A tyrosine set between two cysteines is the landmark of the binding site on the target, a glutaredoxin from Leptospira. The binder is a 93-residue minibinder. All structures and changes in binding described here are computed predictions rather than measurements.

Target sequence: MMKLYQFLTCPYCTYVRDEFSKLGLEAGKDFELVEASRGTAGREEVVQLGGLSQVPFLVDGDIKMYESRDIVDYVRTKLKTSKAQ

Starting binder sequence: SNALGLSDKEIKAFAKEYMKKQALVKSGKAKSIKDLEFSGKDEEVEESILLKMSDRTYQKFEDKMLEAIFKNPSGADDEEDAIEIVKTIANNV

A model of the two together, with the target as the first chain:
């Protein structure tokens, strides 16, 4: 299950959550929301996994990425590839 | 104008947030950078920053505003002072 490291009021995180919802993805079913505001254990994980204290951050198996637009593009492509097969 | 391309309205919105967060730090209610998050406070501003700044650029901008607050939590006496501080940060990100 993909993990999206984020926090509620982050504008870039809101963009990712909204785009995931438009794609028909549900938190807790298709991806996990991880609380990663400053000072949380989730934010420490982001730094450990990716090297930067920045959210949103996606983990999908071995794939790790920053940047809300890249995250949405990755997931859109993943879903299109699954449907084309 | 500034290097990030933020309008006067957008700078003012961040300056209002700056004043609120400065007050929280000054009063002891916000004890570290990790307790404070900027959001733009306004849906219109939020949409505009998504168009103007990458996530990384925004993170740097936010970090510099928080650093300024914690370094000198009495640095802005009013919103006009905060506007100048935010403009300066926006030009140096």
């Amino acid at each position: 299950m993909m993990k999206l490291y984020q926090f509620l009021t982050c504008p870039y995180c809101t963009y990712v959550r909204d785009e995931f919802s438009k794609l028909g993805l549900e938190a807790g079913k298709d991806f996990e929301l991880v609380e990663a505001s400053r000072g949380t254990a989730g934010r420490e994980e982001v730094v450990q996994l990716g090297g930067l204290s920045q959210v949103p951050f996606l983990v999908d198996g071995d794939i790790k990425m920053y940047e809300s637009r890249d995250i949405v593009d990755y997931v859109r492509t993943k879903l299109k590839t699954s449907k084309a097969q | 104008s500034n290097a990030l391309g933020l309008s006067d309205k957008e700078i003012k919105a961040f300056a209002k947030e700056y004043m609120k967060k400065q007050a929280l730090v000054k009063s002891g209610k916000a004890k570290s950078i990790k307790d404070l998050e900027f959001s733009g406070k306004d849906e219109e501003v939020e949409e505009s920053i998504l168009l103007k700044m990458s996530d990384r650029t925004y993170q740097k901008f936010e970090d510099k505003m928080l650093e300024a607050i914690f370094k000198n939590p009495s640095g802005a006496d009013d919103e006009e002072d905060a506007i100048e501080i935010v403009k300066t940060i926006a030009n140096n990100v």

The tyrosine, target Tyr12, sits in a helix beside target Pro11. In the starting model, binder helix 2 lies against this pair through Glu46, Ile49 and Leu50. Binder helix 3 meets the tyrosine with Asp55 and Tyr58, then engages Arg38, in a target loop, with Glu62, Asp63 and Leu66. Below, residues belong to the binder unless labelled as the target's. Each variant is compared with its parent sequence, the best design at that point.

Tyr58Val with Glu62Asp in the binder is expected to lower affinity for the target. Both helix 3 positions keep their partners, but Asp62 only forms a salt bridge with target Arg38, where glutamate also packed against it. Ile49 loses its contacts with target Pro11 and Tyr12, suggesting that the shorter side chains seat the binder less well.

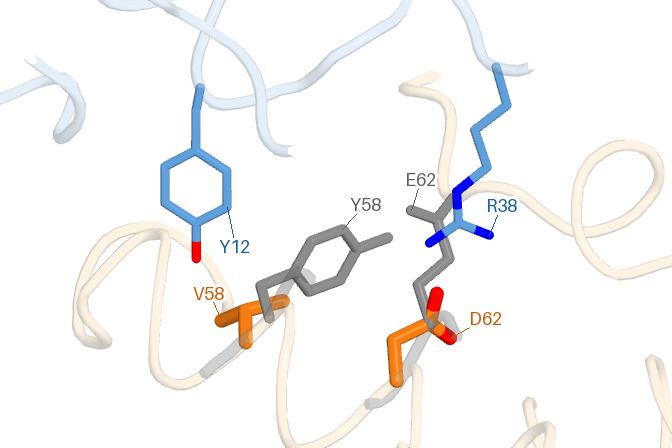
Tyr58Val and Glu62Asp near target Tyr12 and Arg38, with old side chains gray, new ones orange and target residues blue. Dashes in these pictures mark polar contacts in a single prediction; the text follows the consensus of the predictions, so the two can differ.

Think of Glu37Leu, Lys41Leu and Gln59Asn together as a predicted upgrade to binding. In the loop, Leu37 gives up glutamate's bonds to target Arg38 but stays against target Phe7, while position 41 has no lasting contact either way. On helix 3, Asn59 still touches target Gln54 and adds hydrogen bonds to target Arg38 and the target Ser53 backbone. The shorter amide may fit these polar loops better, although its effect is not isolated. All three mutations enter the parent sequence.

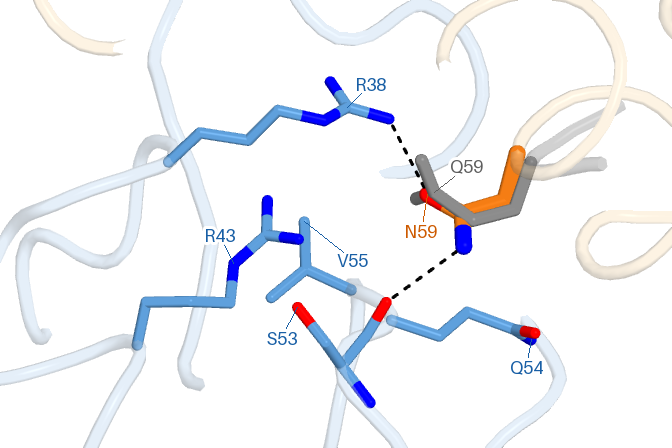
Gln59Asn among target Arg38, Arg43, Ser53 and Gln54.

The binder with Met53Gln and Leu66Glu is predicted to be a weaker hit than the parent sequence. Loop residue 53 keeps its backbone hydrogen bond to target Tyr12. Position 66 trades packing against target Arg38 for a salt bridge, and Asn59 loses its backbone bond to that arginine. With two carboxylates already there, nonpolar cover may be worth more than a third.

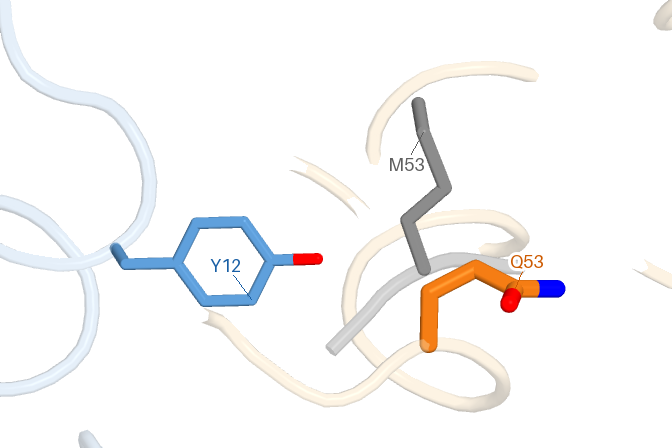
Met53Gln beside target Tyr12.

For the Leu50Ala, Tyr58Phe and Glu62Ile variant, predicted affinity declines sharply. In the parent, Leu50 and Tyr58 both rest against target Pro11 and Tyr12, and Glu62 pairs with target Arg38. The variant cannot be placed reliably, so lost bulk, a lost hydroxyl and a lost charge all remain possible causes.

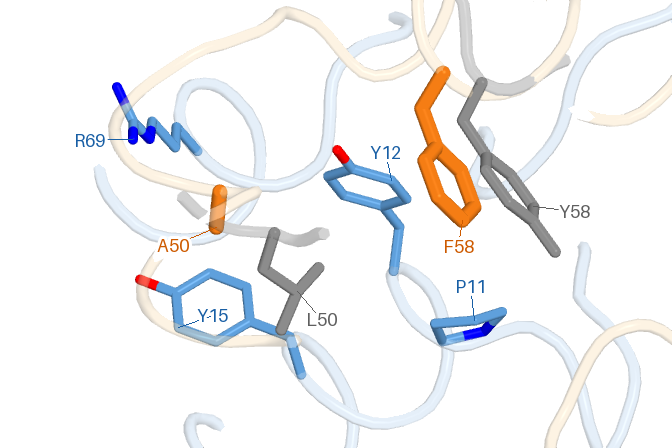
Leu50Ala and Tyr58Phe near target Pro11, Tyr12, Tyr15 and Arg69.

Our model estimates that Leu37Trp, Leu50Met and Met53Leu together leave binding about unchanged. Trp37 reaches beyond target Phe7 to target Cys10 and Pro11, Met50 reproduces leucine's contacts, and Leu53 keeps the backbone bond to target Tyr12. Losses at Ile49, Tyr58 and Asn59 may offset the added packing. The parent sequence is retained.

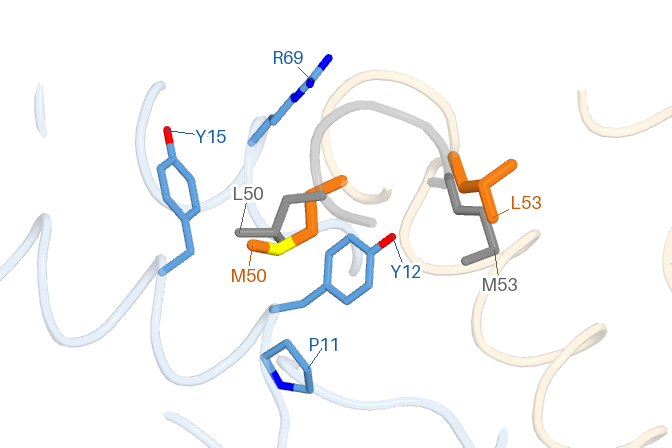
Leu50Met and Met53Leu near target Pro11, Tyr12, Tyr15 and Arg69.

Lys34Glu, Leu50Ala and Asn59Gln in the binder are expected to lower affinity greatly. Loop residue 34, formerly against target Gly39, now only grazes the target. Ala50 scarcely reaches target Tyr12 and Arg69, and Gln59 lacks the hydrogen bonds of asparagine. Several parts of the interface appear to loosen at once.

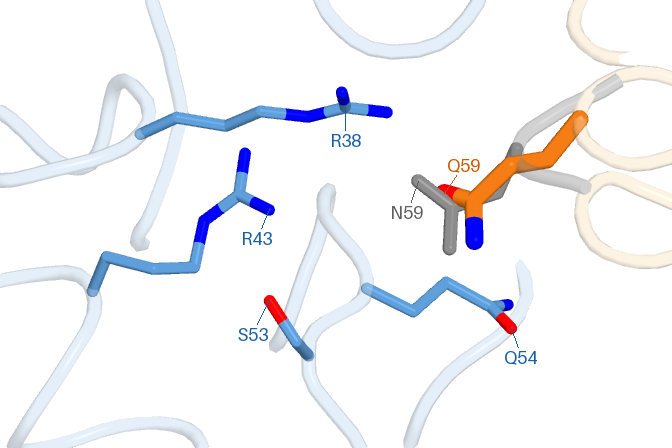
Asn59Gln among target Arg38, Arg43, Ser53 and Gln54.

Tyr58His with Glu62Asp amounts to a major downgrade in modelled binding. No dependable arrangement of the complex emerges. Histidine offers target Pro11 and Tyr12 a smaller, more polar ring, and aspartate has less reach toward target Arg38, so helix 3 may lose support at both positions.

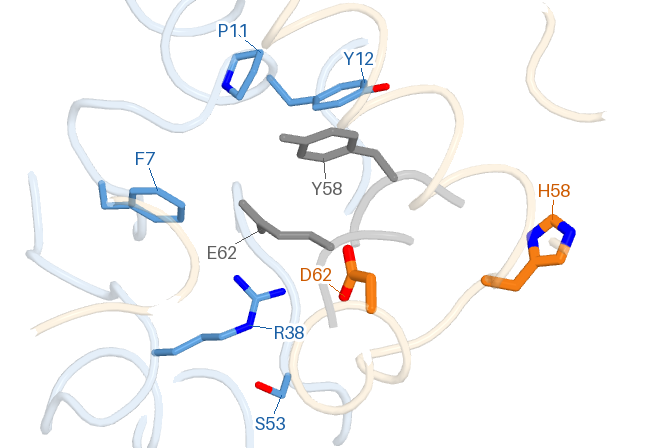
Tyr58His and Glu62Asp, superimposed on the parent pose, near target Pro11, Tyr12 and Arg38.

The binder with Leu51Trp and Glu62Trp is computed to be a far weaker hit than the parent sequence. On helix 2, Trp51 lies against target Arg69, which leucine only brushed. Trp62, however, has no stable partner, and the loss of glutamate's packing and salt bridge with target Arg38 plausibly outweighs that gain.

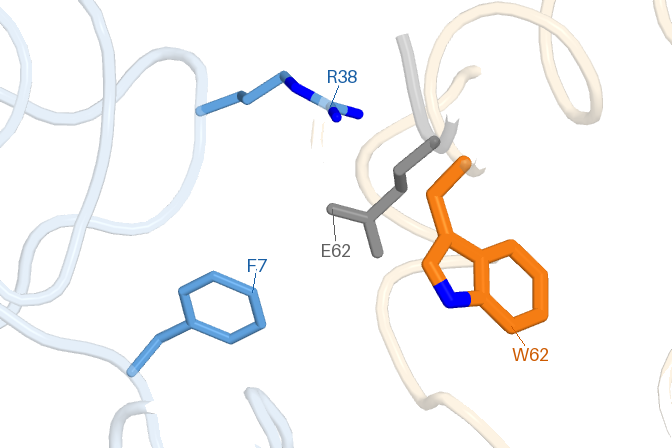
Glu62Trp near target Phe7 and Arg38.

For the Asp55Leu, Asn59Ser and Leu66Asp variant, computed affinity falls steeply. Its binding geometry is uncertain, leaving only the parent's contacts as a guide. Leucine cannot replace the side-chain hydrogen bonds of Asp55 to target Ser68, serine may be too short for the Asn59 network, and aspartate removes nonpolar surface beside target Arg38.

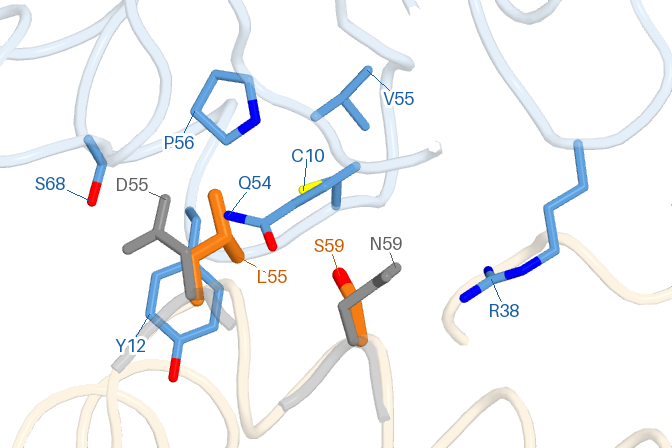
Asp55Leu and Asn59Ser, superimposed on the parent pose, near target Tyr12, Arg38, Gln54 and Ser68.

Our model estimates that Gly40Ala with Leu51Gly boosts binding substantially. Loop position 40, previously without a stable contact, now packs against target Thr9 in place of Ser39. The Phe38 backbone gains a hydrogen bond to that threonine, and Asn59 gains one to target Arg43. Position 51 still only skims target Arg69. The added methyl group may settle the loop, but removing Leu51 could also contribute. Both mutations enter the parent sequence.

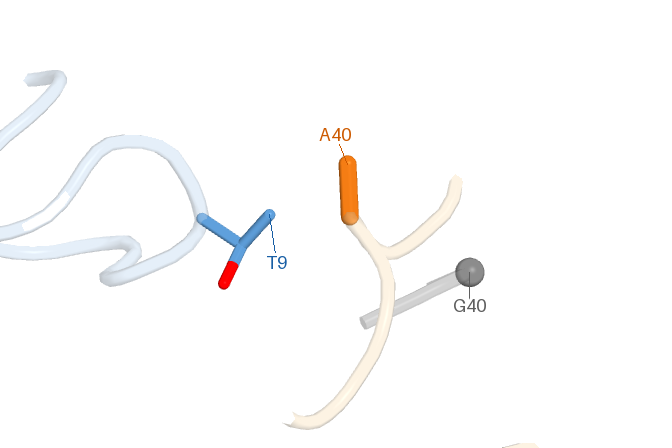
Gly40Ala beside target Thr9.

Ala40Asn with Glu62Tyr is expected to lower affinity for the target markedly. The mutations put a polar amide where a methyl group met target Thr9 and remove a charge paired with target Arg38. Either could be responsible, and the modelled complex is too uncertain to distinguish them.

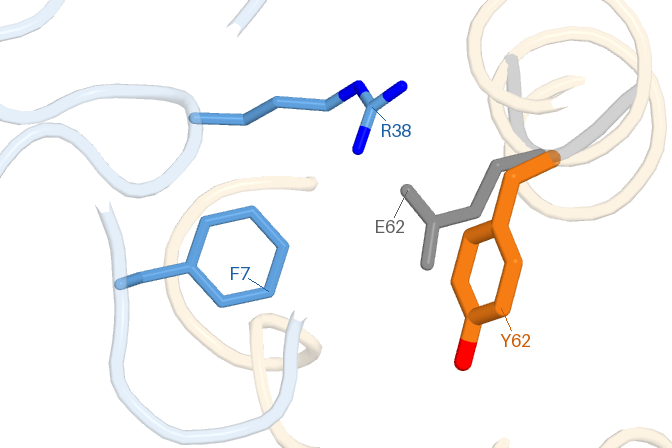
Glu62Tyr, superimposed on the parent pose, near target Phe7 and Arg38.

Think of Lys21Asn, Ala40Phe and Asp42Ser as a large predicted downgrade to binding. Positions 21, in helix 1, and 42, in the loop, have no persistent target contact before or after. Phe40 loses alanine's contact with target Thr9, and the hydrogen bonds from Phe38 to that threonine and from Asn59 to target Arg43 disappear. The ring is probably too large for this spot.

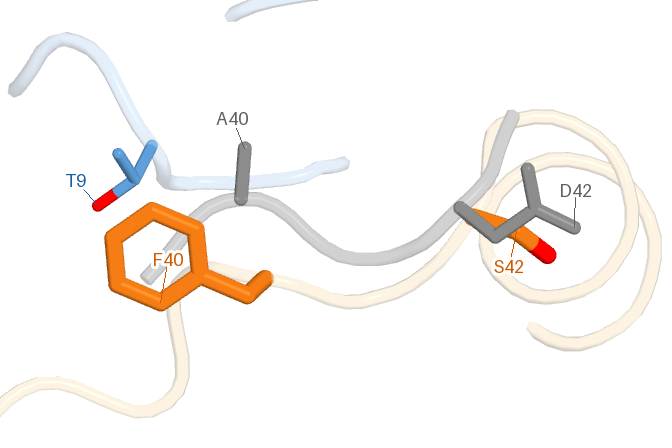
Ala40Phe and Asp42Ser near target Thr9.

The binder with Ile33Leu, Leu37Phe and Leu50Gly is predicted to be a much weaker hit than the parent sequence. It has no well-defined placement. The two loop mutations keep hydrophobic residues where the parent touches target Arg38 and Phe7, whereas glycine deletes the side chain covering target Pro11 and Tyr12 and may destabilize helix 2.

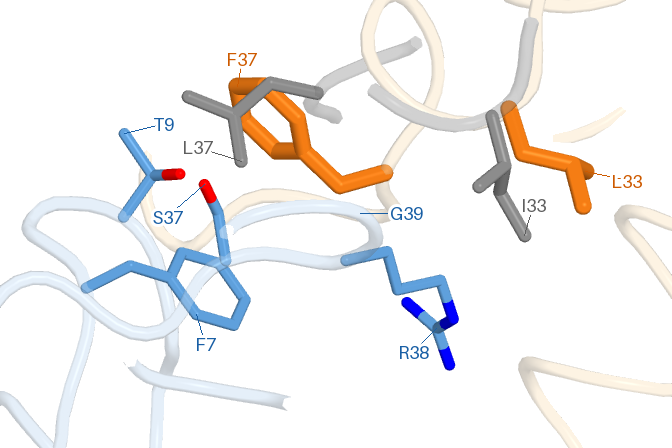
Ile33Leu and Leu37Phe near target Phe7, Thr9 and Arg38.

For the Ala40Asp and Leu50Ala variant, expected affinity drops heavily. New contacts cannot be assigned with confidence, but a charge beside target Thr9 and reduced packing on target Pro11 and Tyr12 are both plausible costs. Every variant that shortens Leu50 fares poorly, though always alongside other mutations.

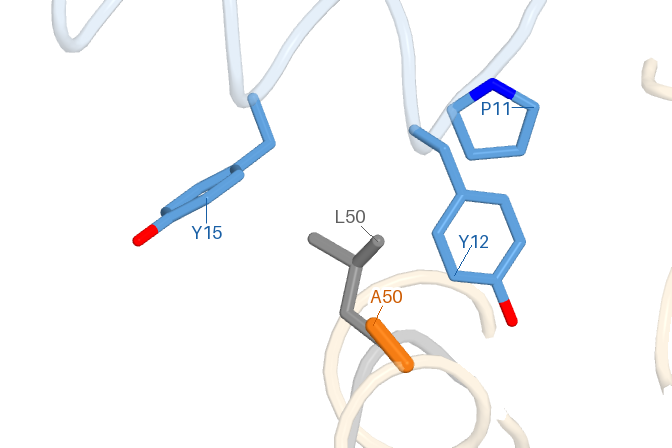
Leu50Ala near target Pro11, Tyr12 and Tyr15.

Our model estimates that Glu46Trp, Glu62Gln and Asp63Glu greatly diminish binding. Trp46 still touches target Pro11, but neither Gln62 nor Glu63 keeps its predecessor's salt bridge to target Arg38. Phe38 and Ala40 also release target Thr9. The arginine seems to need acidic groups at particular distances, since a nearby glutamate hardly engages it.

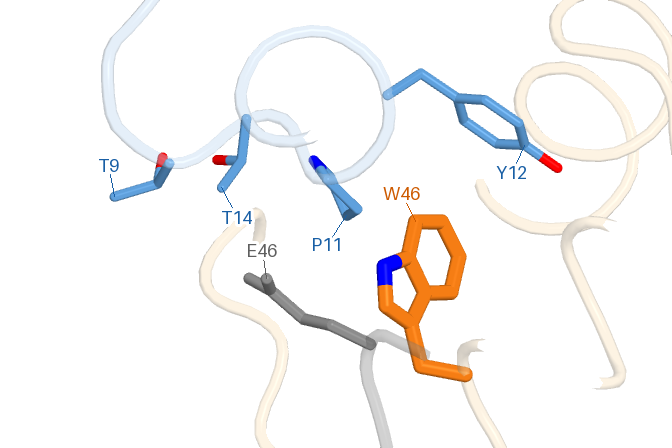
Glu46Trp near target Thr9, Pro11, Tyr12 and Thr14.

Ala40Leu with Asp55Gln is expected to lower affinity severely. The bound geometry is unresolved. Leucine may crowd target Thr9, and glutamine may be too long to repeat aspartate's hydrogen bonds to target Ser68. Any relief from removing a negative charge near target Glu67 is apparently insufficient.

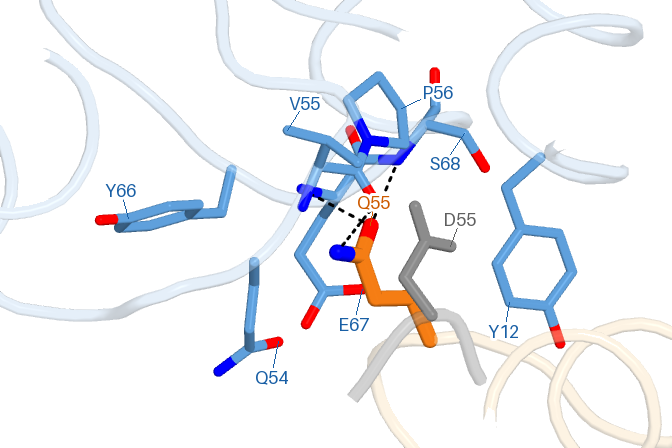
Asp55Gln near target Tyr12, Glu67 and Ser68.

Met53Leu with Asn59Glu amounts to a large downgrade in predicted binding. Leu53 preserves the backbone bond to target Tyr12. Glu59 forms salt bridges with target Arg38 and Arg43 in place of side-chain hydrogen bonds, but loses the bond to the target Ser53 backbone. Because Met53Leu also occurs in a neutral variant, suspicion falls on Glu59, although the contacts do not fully explain so large a loss.

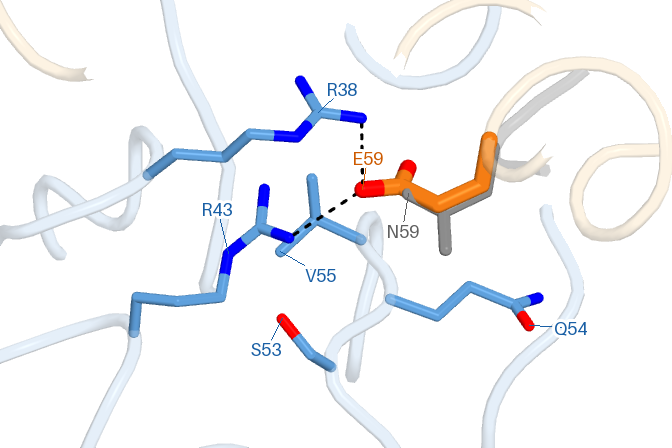
Asn59Glu among target Arg38, Arg43, Ser53 and Gln54.

The best design overall carries Glu37Leu, Gly40Ala, Lys41Leu, Leu51Gly and Gln59Asn. It is predicted to bind far better than the starting binder, with a confidently modelled interface.

Final binder sequence: SNALGLSDKEIKAFAKEYMKKQALVKSGKAKSIKDLLFSALDEEVEESILGKMSDRTYNKFEDKMLEAIFKNPSGADDEEDAIEIVKTIANNV

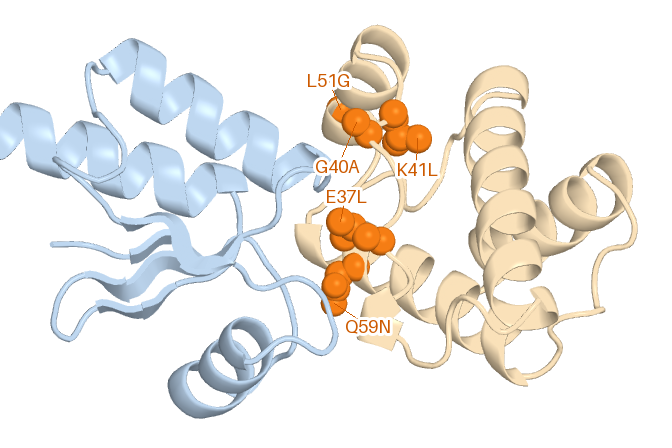
The final complex, with the target pale blue, the binder pale orange and side chains that differ from the start as orange spheres.

The predictions favor a binder that covers target Pro11 and Tyr12 with sizeable nonpolar or aromatic side chains: Ile49, Tyr58 and leucine at position 50, where methionine also appears tolerated. Around target Arg38, they favor the charges of Glu62 and Asp63 combined with hydrophobic packing from Ile33 and Leu66. Short polar side chains supply the hydrogen bonds, Asp55 to target Ser68 and Asn59 to target Arg38, Arg43 and Ser53. In the binder loop, Leu37 suits target Phe7, and an alanine at position 40 fits against target Thr9.

Since every variant combines mutations, these preferences for individual positions are inferences. On that basis, the changes to avoid are shortening Leu50, putting a bulky or polar residue at position 40, and replacing Asp55, Tyr58, Asn59 or Glu62. An extra salt bridge or a larger ring brings no predicted benefit in variants that also give up existing packing and hydrogen bonds.